# A nanobody against the helical face of AF_2370.1

The surface covered by this nanobody lay on UPF0147 protein AF_2370.1 from Archaeoglobus fulgidus. It was mostly helical, with a short stretch of loop, and presented a mixture of charged, polar and nonpolar side chains.

Target sequence: MRSMAKKGLEEVLETLDRIIHDETVPRNVRRVASEIKEKLTTTDEVSLEAASAISVLEDISADPNLPMHVRTMIWNLTSQLERISVE

Starting nanobody (VHH): DVQLVESGGGLVQAGGSLRLSCAASGFTLSSYNMYWGRQAPGKGREWVSGINRGGSDIAYASSVKGRFTISRDNAKNTLYLQMNNLKPEDTALYYCAREDYVGGRVRPYWGQGTQVTVSS

The two are predicted to dock like this:
Amino acid sequence: MRSMAKKGLEEVLETLDRIIHDETVPRNVRRVASEIKEKLTTTDEVSLEAASAISVLEDISADPNLPMHVRTMIWNLTSQLERISVE
Amino acid sequence: DVQLVESGGGLVQAGGSLRLSCAASGFTLSSYNMYWGRQAPGKGREWVSGINRGGSDIAYASSVKGRFTISRDNAKNTLYLQMNNLKPEDTALYYCAREDYVGGRVRPYWGQGTQVTVSS
Repeated sequence: MRSMAKKGLEEVLETLDRIIHDETVPRNVRRVASEIKEKLTTTDEVSLEAASAISVLEDISADPNLPMHVRTMIWNLTSQLERISVE
Repeated sequence: DVQLVESGGGLVQAGGSLRLSCAASGFTLSSYNMYWGRQAPGKGREWVSGINRGGSDIAYASSVKGRFTISRDNAKNTLYLQMNNLKPEDTALYYCAREDYVGGRVRPYWGQGTQVTVSS
């Protein structure tokens, strides 16, 4: 039987896929999203890996040159990750 | 003392319009990237719209593009969300947010929220 944490992870993975396949998103951001997706799908400790992903995304968000639509995607993804990082 | 106070929510029939306000105090609104988000029952908080500090770059979630308009009035230090052609799926608690830093991390500073309920 699937847990509620599994459903939260599915939402995160879907959002990551949207970012990875969006050609309007800078290449470095798409690469980071792909790396986060791989780590989340291979980890035994999803909440810990989600917390690590948040830290990486916050570092990327500090770039003043990010387009607004990219910033809003990252904010949405971070909100989803926060829910699964605290269990 | 930093505050974000949302207002303008309410009950509206599908197809109707509402204008949300976010009154900012304790900081200059045009110095920050600002956002609207919402949280529907049983769902996580989702991004709706954003405007950069310069006002030149505006973005919308695909589900609201063409129906919602973000704007601001710097003289009143207030952010707005004009919502037209409302649908039942727009029912949510709507928040404004300032892009903020906590311990060297970029994190949103959320307001209290204003409830929008769209009846069919």

All structures and binding effects described here were predicted by computation, not measured at the bench. Each design made a substitution in the parent sequence, meaning the best sequence up to that point, and was compared with it. Numbering runs sequentially along each chain rather than by an antibody scheme, and CDR1, CDR2 and CDR3 are the binder's variable loops. The starting nanobody could not be placed reliably on the target.

## CDR1 and CDR2

N33M, in CDR1, decreased predicted affinity. Neither the asparagine nor the methionine version had a dependable modelled position on the target, so contacts could not explain the loss. The parent sequence was kept.

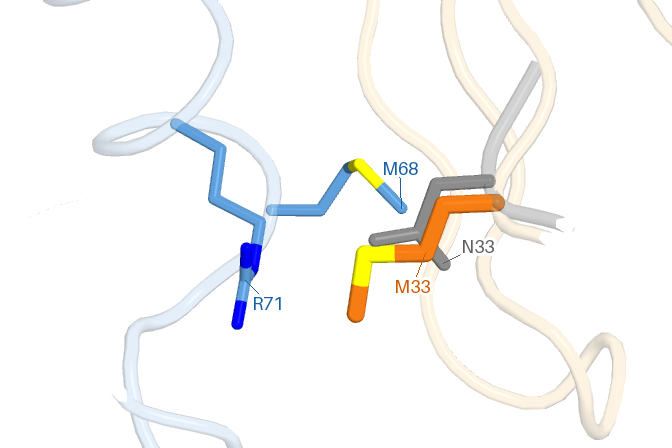
N33M is shown with target M68 and R71, with the old side chain gray, the new one orange and target residues blue. The close-ups each come from a single predicted structure, whose polar contacts are dashed; the text follows the consensus of the predictions, so the two can differ.

N33D left predicted affinity about the same. The aspartate lay against target M68 and formed a salt bridge with target R71. Although the charges were complementary, the cost of stripping water from them may have offset the attraction, and the substitution was not adopted.

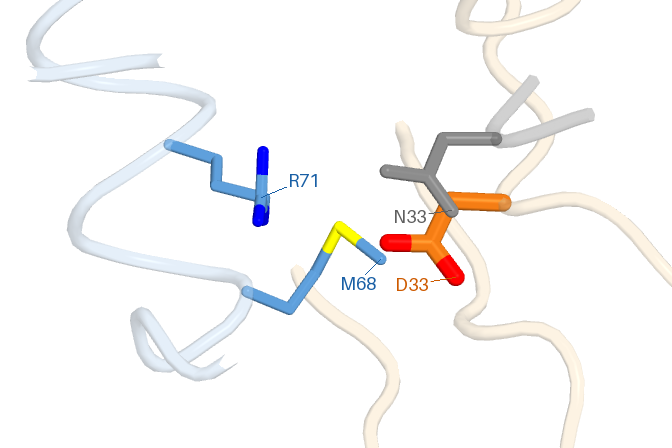
N33D is shown with target M68 and R71.

With D57Y in CDR2, the nanobody was predicted to bind more weakly. A small acidic side chain became a large aromatic one, but neither complex was defined well enough to show why that mattered. Binder D57 stayed.

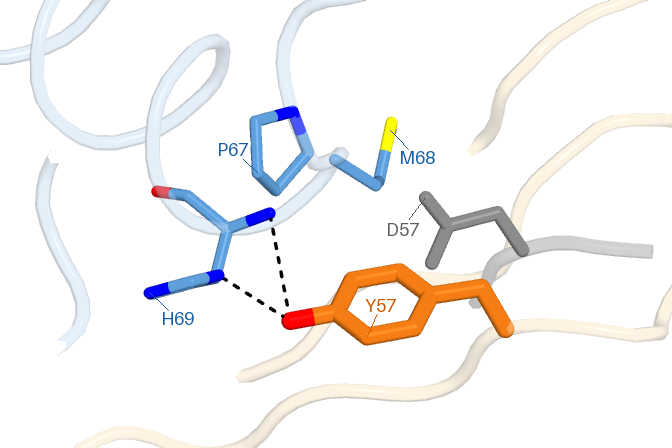
D57Y appears beside target P67, M68 and H69.

## Positions 105 and 106 of CDR3

R105Q made little difference to the calculation. The glutamine hydrogen-bonded to target S55 and D59 and rested against target E58 and D59. A neutral amide could evidently be accommodated beside this acidic patch, but it offered no clear advantage and was set aside.

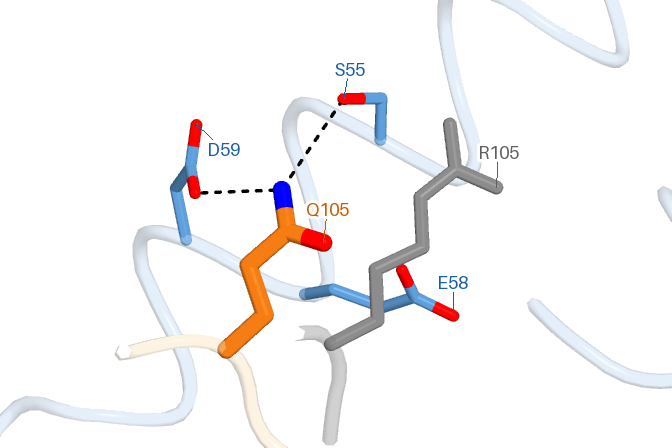
R105Q is drawn with target S55, E58 and D59.

At the neighboring position, V106K left predicted binding essentially unchanged. Exchanging branched valine for long, positively charged lysine still gave no reliable placement on the target, and the starting sequence remained the parent.

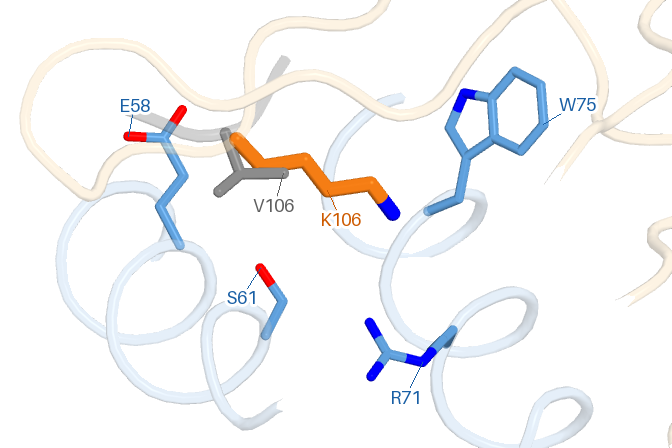
V106K is shown with target E58, S61, R71 and W75.

V106A greatly increased predicted affinity. The nanobody now took up a defined position, with the alanine nestled against target S61 and W75. Since neither valine nor lysine had achieved this, a plausible inference was that only a small side chain allowed CDR3 to approach closely here. V106A entered the parent sequence.

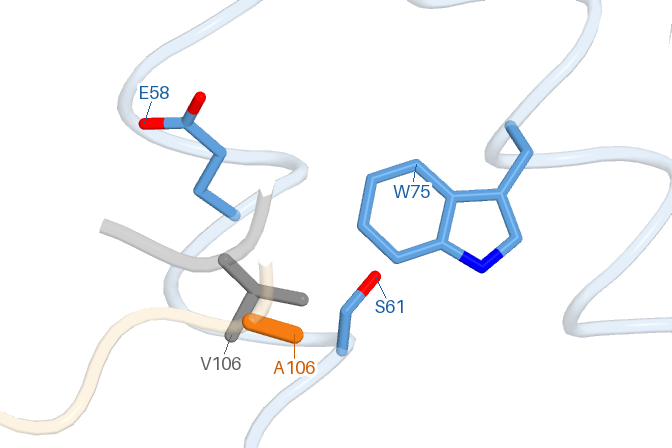
V106A is shown with target E58, S61 and W75.

On this background, R105H was neither favored nor disfavored by the calculation. The arginine had lain along target E58 and formed a salt bridge with it, whereas histidine hydrogen-bonded to target D59. One polar interaction seemed to stand in for another, consistent with the earlier tolerance of glutamine. Arginine was retained.

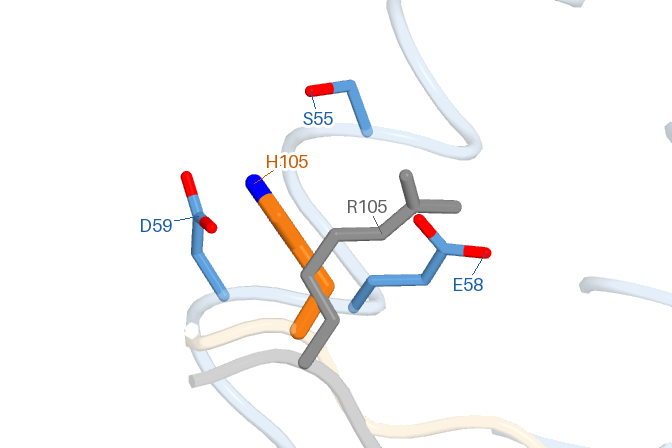
R105H appears with target S55, E58 and D59.

## The three CDRs around the target's loop and its flanking helices

G54D, in CDR2, had no appreciable effect on predicted affinity. Neither residue made lasting contact with the target, which suggested a position outside the interface. A hydrogen bond appeared elsewhere, between binder E99 and target W75, but brought no net benefit, and the parent sequence stood.

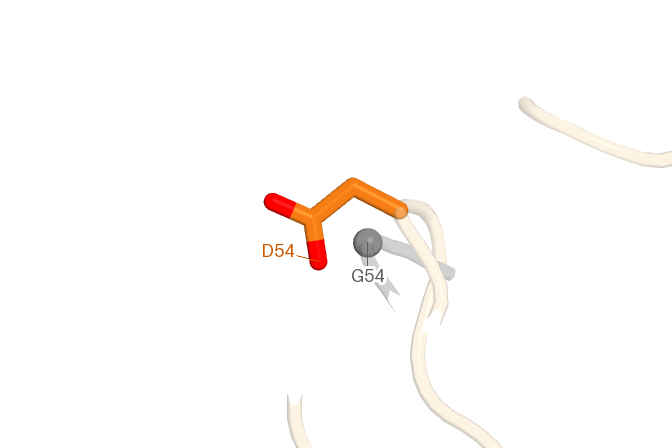
G54D is shown with no target residue near enough to be drawn.

Y101T, in CDR3, made the modelled interface deteriorate. Tyrosine had leaned on target A62, while the shorter threonine held no stable contact, probably for lack of reach. Elsewhere, binder Y35 lost its hydrogen bond to target W75, and binder W47 and N52 lost packing against target N76 and M68, respectively. New contacts from binder W47 to target T72 and binder W110 to target W75 did not compensate, so threonine was dropped.

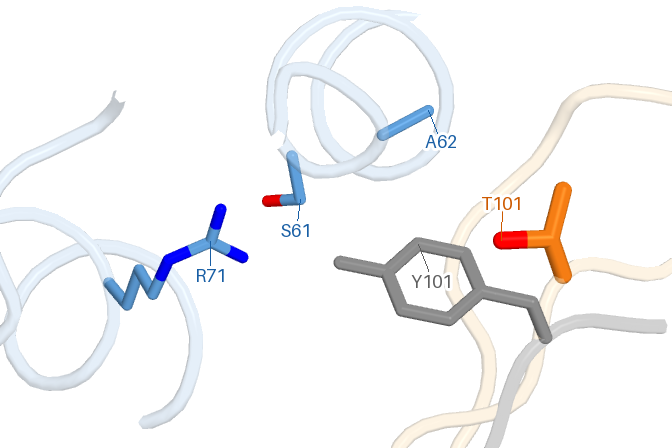
Y101T is drawn with target S61, A62 and R71.

Y35I, in CDR1, was strongly disfavored by the calculation. The tyrosine had contacted target M68 and W75 and hydrogen-bonded to the latter; with isoleucine, the nanobody no longer settled convincingly on the target. Isoleucine has neither a flat ring nor a hydroxyl, and the loss of either could have been responsible. Binder Y35 was kept.

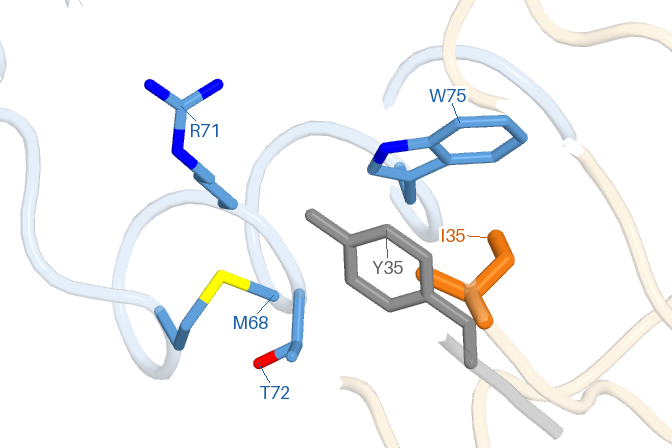
Y35I is shown among target M68, R71, T72 and W75.

The CDR2 design N52Y was predicted to bind more weakly. Both side chains lay against target M68, so the larger ring found no new partner, although binder E99 gained a hydrogen bond to target W75. These contacts did not account for the decline, and asparagine remained.

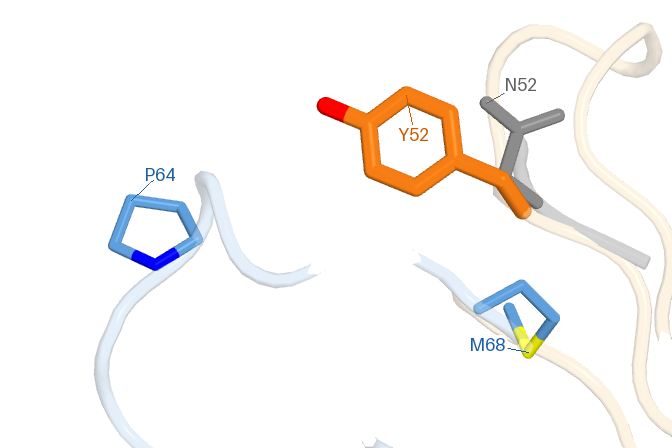
N52Y appears beside target P64 and M68.

With N33F in CDR1, the modelled interface improved. Asparagine had only grazed target M68 and R71, whereas phenylalanine pressed against both and reached target P64. Hydrogen bonds also formed from binder Y35 to target R71 and from binder E99 to target W75.

Proline, methionine and the carbon stem of arginine all offer nonpolar surface to a ring. Shape probably mattered as well as hydrophobicity, because flexible methionine had been disfavored here, albeit in an earlier parent. N33F was carried forward with V106A.

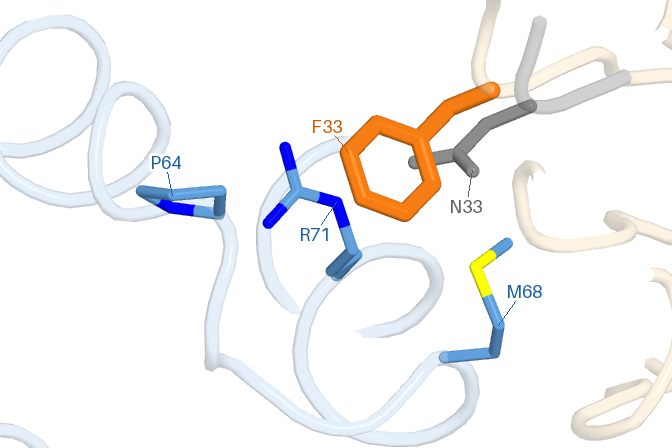
N33F is shown with target P64, M68 and R71.

Y101I, in CDR3, increased predicted affinity slightly. Isoleucine preserved the contact with target A62 while giving up a hydrogen bond that tyrosine made to target R71 in this parent. Together with the threonine result, this suggested that enough nonpolar bulk to reach the target's alanine mattered more than a ring or a hydroxyl. Y101I joined the parent sequence.

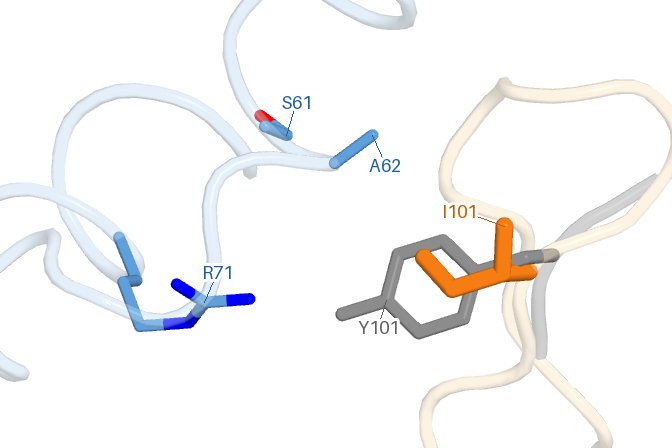
Y101I is drawn with target S61, A62 and R71.

## CDR2 and CDR1 around target M68

A59N, in CDR2, decreased predicted affinity. Like alanine, asparagine sat against target M68 and H69, and it added a hydrogen bond to target T72, which binder Y35 now also touched. An added hydrogen bond need not be a net gain: partly burying the amide may have cost more than the bond returned. Alanine was retained.

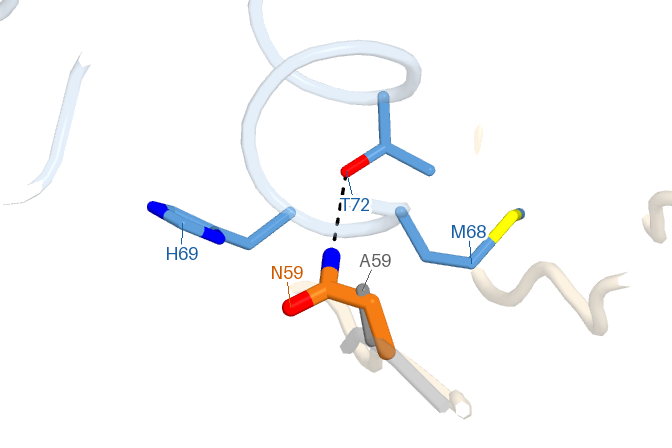
A59N appears with target M68, H69 and T72.

For G50N, also in CDR2, the calculation predicted much weaker binding. Glycine had made only glancing contact with target M68 and T72, and the asparagine variant had no trustworthy placement. Glycine may have provided clearance for the target helix, or a backbone shape that asparagine could not easily adopt. The substitution was discarded.

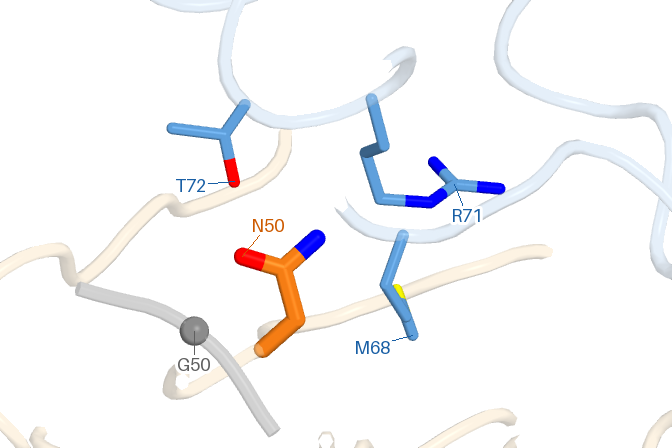
G50N is shown with target M68, R71 and T72.

D57W caused the modelled interface to deteriorate sharply. The aspartate had rested on target M68 and hydrogen-bonded to its backbone, while tryptophan left the nanobody's position uncertain. A carboxylate can accept a hydrogen bond from a backbone NH, a role that the bulky indole probably could not fill. Binder D57 stayed.

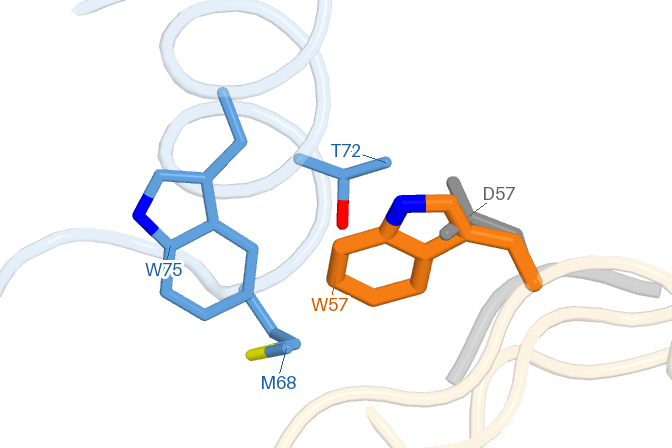
D57W is shown with target M68, T72 and W75, with the old binder superimposed on the new pose.

Next door, I58W produced a large decrease in predicted affinity. Both side chains merely brushed target M68, but contacts shifted elsewhere. Binder Y35 lost contact with target M68, and binder framework residue W47 lost its packing and backbone hydrogen bond with target N76. Meanwhile, binder W47 and A59 met target T72, and binder W110 met target W75. The larger residue may therefore have acted indirectly, altering how the nanobody sat. Isoleucine was kept.

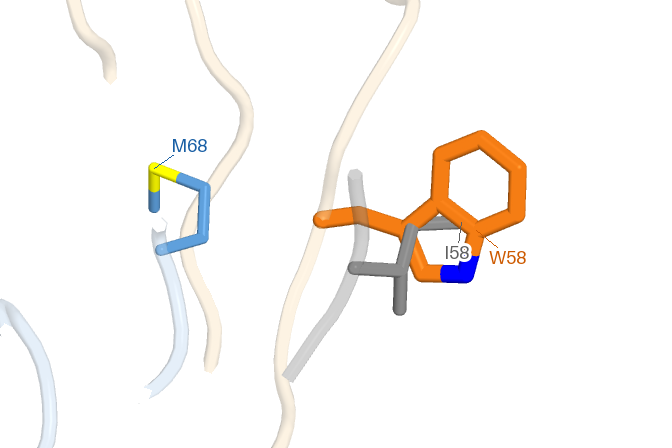
I58W is drawn with target M68.

D57F was heavily disfavored by the calculation. The aspartate that had bonded to the backbone of target M68 was gone, and no dependable complex emerged. Tyrosine, tryptophan and phenylalanine had all lowered predicted affinity here, although these designs could not separate added bulk from lost charge or hydrogen bonding. The parent sequence was unchanged.

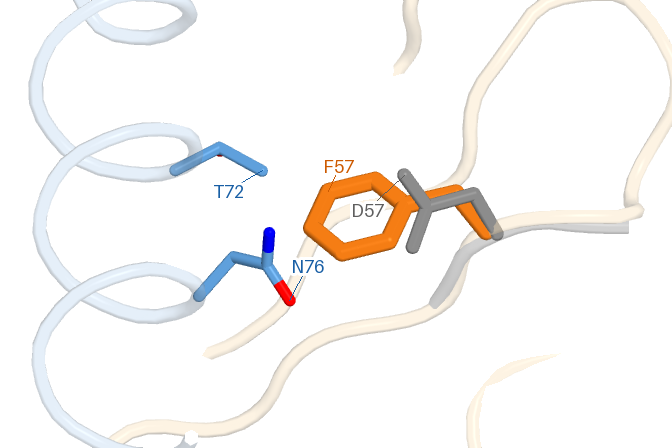
D57F is shown with target T72 and N76, with the old binder overlaid on the new pose.

F33Y, in CDR1, was predicted to weaken binding. The ring still lay against target M68 and R71 but lost contact with target P64, and binder Y35 lost its hydrogen bond to target R71. The added hydroxyl may have displaced the ring and disturbed its neighbor. Phenylalanine remained.

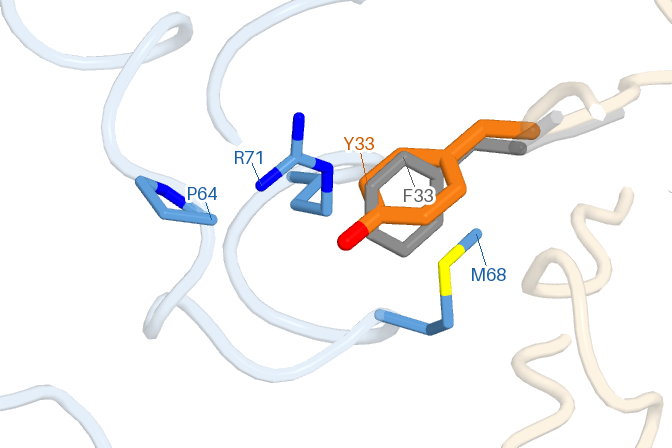
F33Y appears with target P64, M68 and R71.

## The interface as a whole

The best design overall was N33F+Y101I+V106A. It was predicted to bind far more tightly than the starting nanobody, with moderate confidence in the modelled interface.

Final sequence: DVQLVESGGGLVQAGGSLRLSCAASGFTLSSYFMYWGRQAPGKGREWVSGINRGGSDIAYASSVKGRFTISRDNAKNTLYLQMNNLKPEDTALYYCAREDIVGGRARPYWGQGTQVTVSS

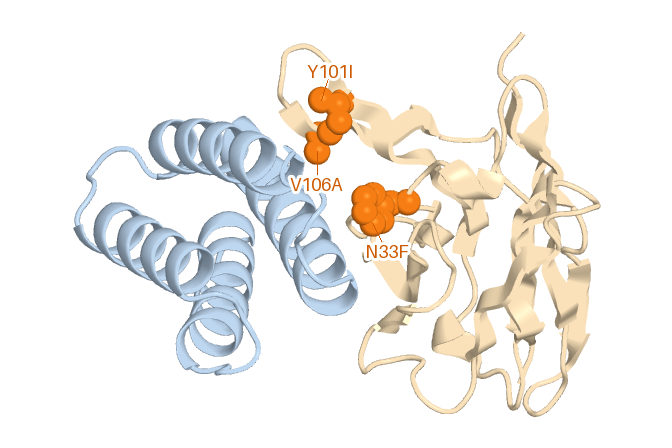
The whole final complex is shown with the target pale blue, the binder pale orange and side chains that differ from the start as orange spheres.

In this model, target M68, R71 and W75 formed the center of the site. Binder F33, Y35, N52, D57 and A59 surrounded the methionine, while binder Y35, W47, E99, A106 and P108 gathered around the tryptophan. Salt bridges joined binder E99, R105 and R107 to target R71, D59 and E58, respectively. The backbones of binder R45, W47 and A106 hydrogen-bonded to target S79, N76 and E58, in that order.

The predictions favored a binder with a small alanine at 106, a ring without a hydroxyl at 33, tyrosine at 35 and enough nonpolar bulk at 101 to reach target A62. In CDR2 they favored keeping G50, N52, D57, I58 and A59, whereas positions 54 and 105 tolerated the polar replacements tried. The changes to avoid, according to the calculation, were methionine or tyrosine at 33, isoleucine at 35, threonine at 101 and larger side chains at those retained CDR2 positions, especially asparagine at 50 and aromatic bulk at 57 or 58.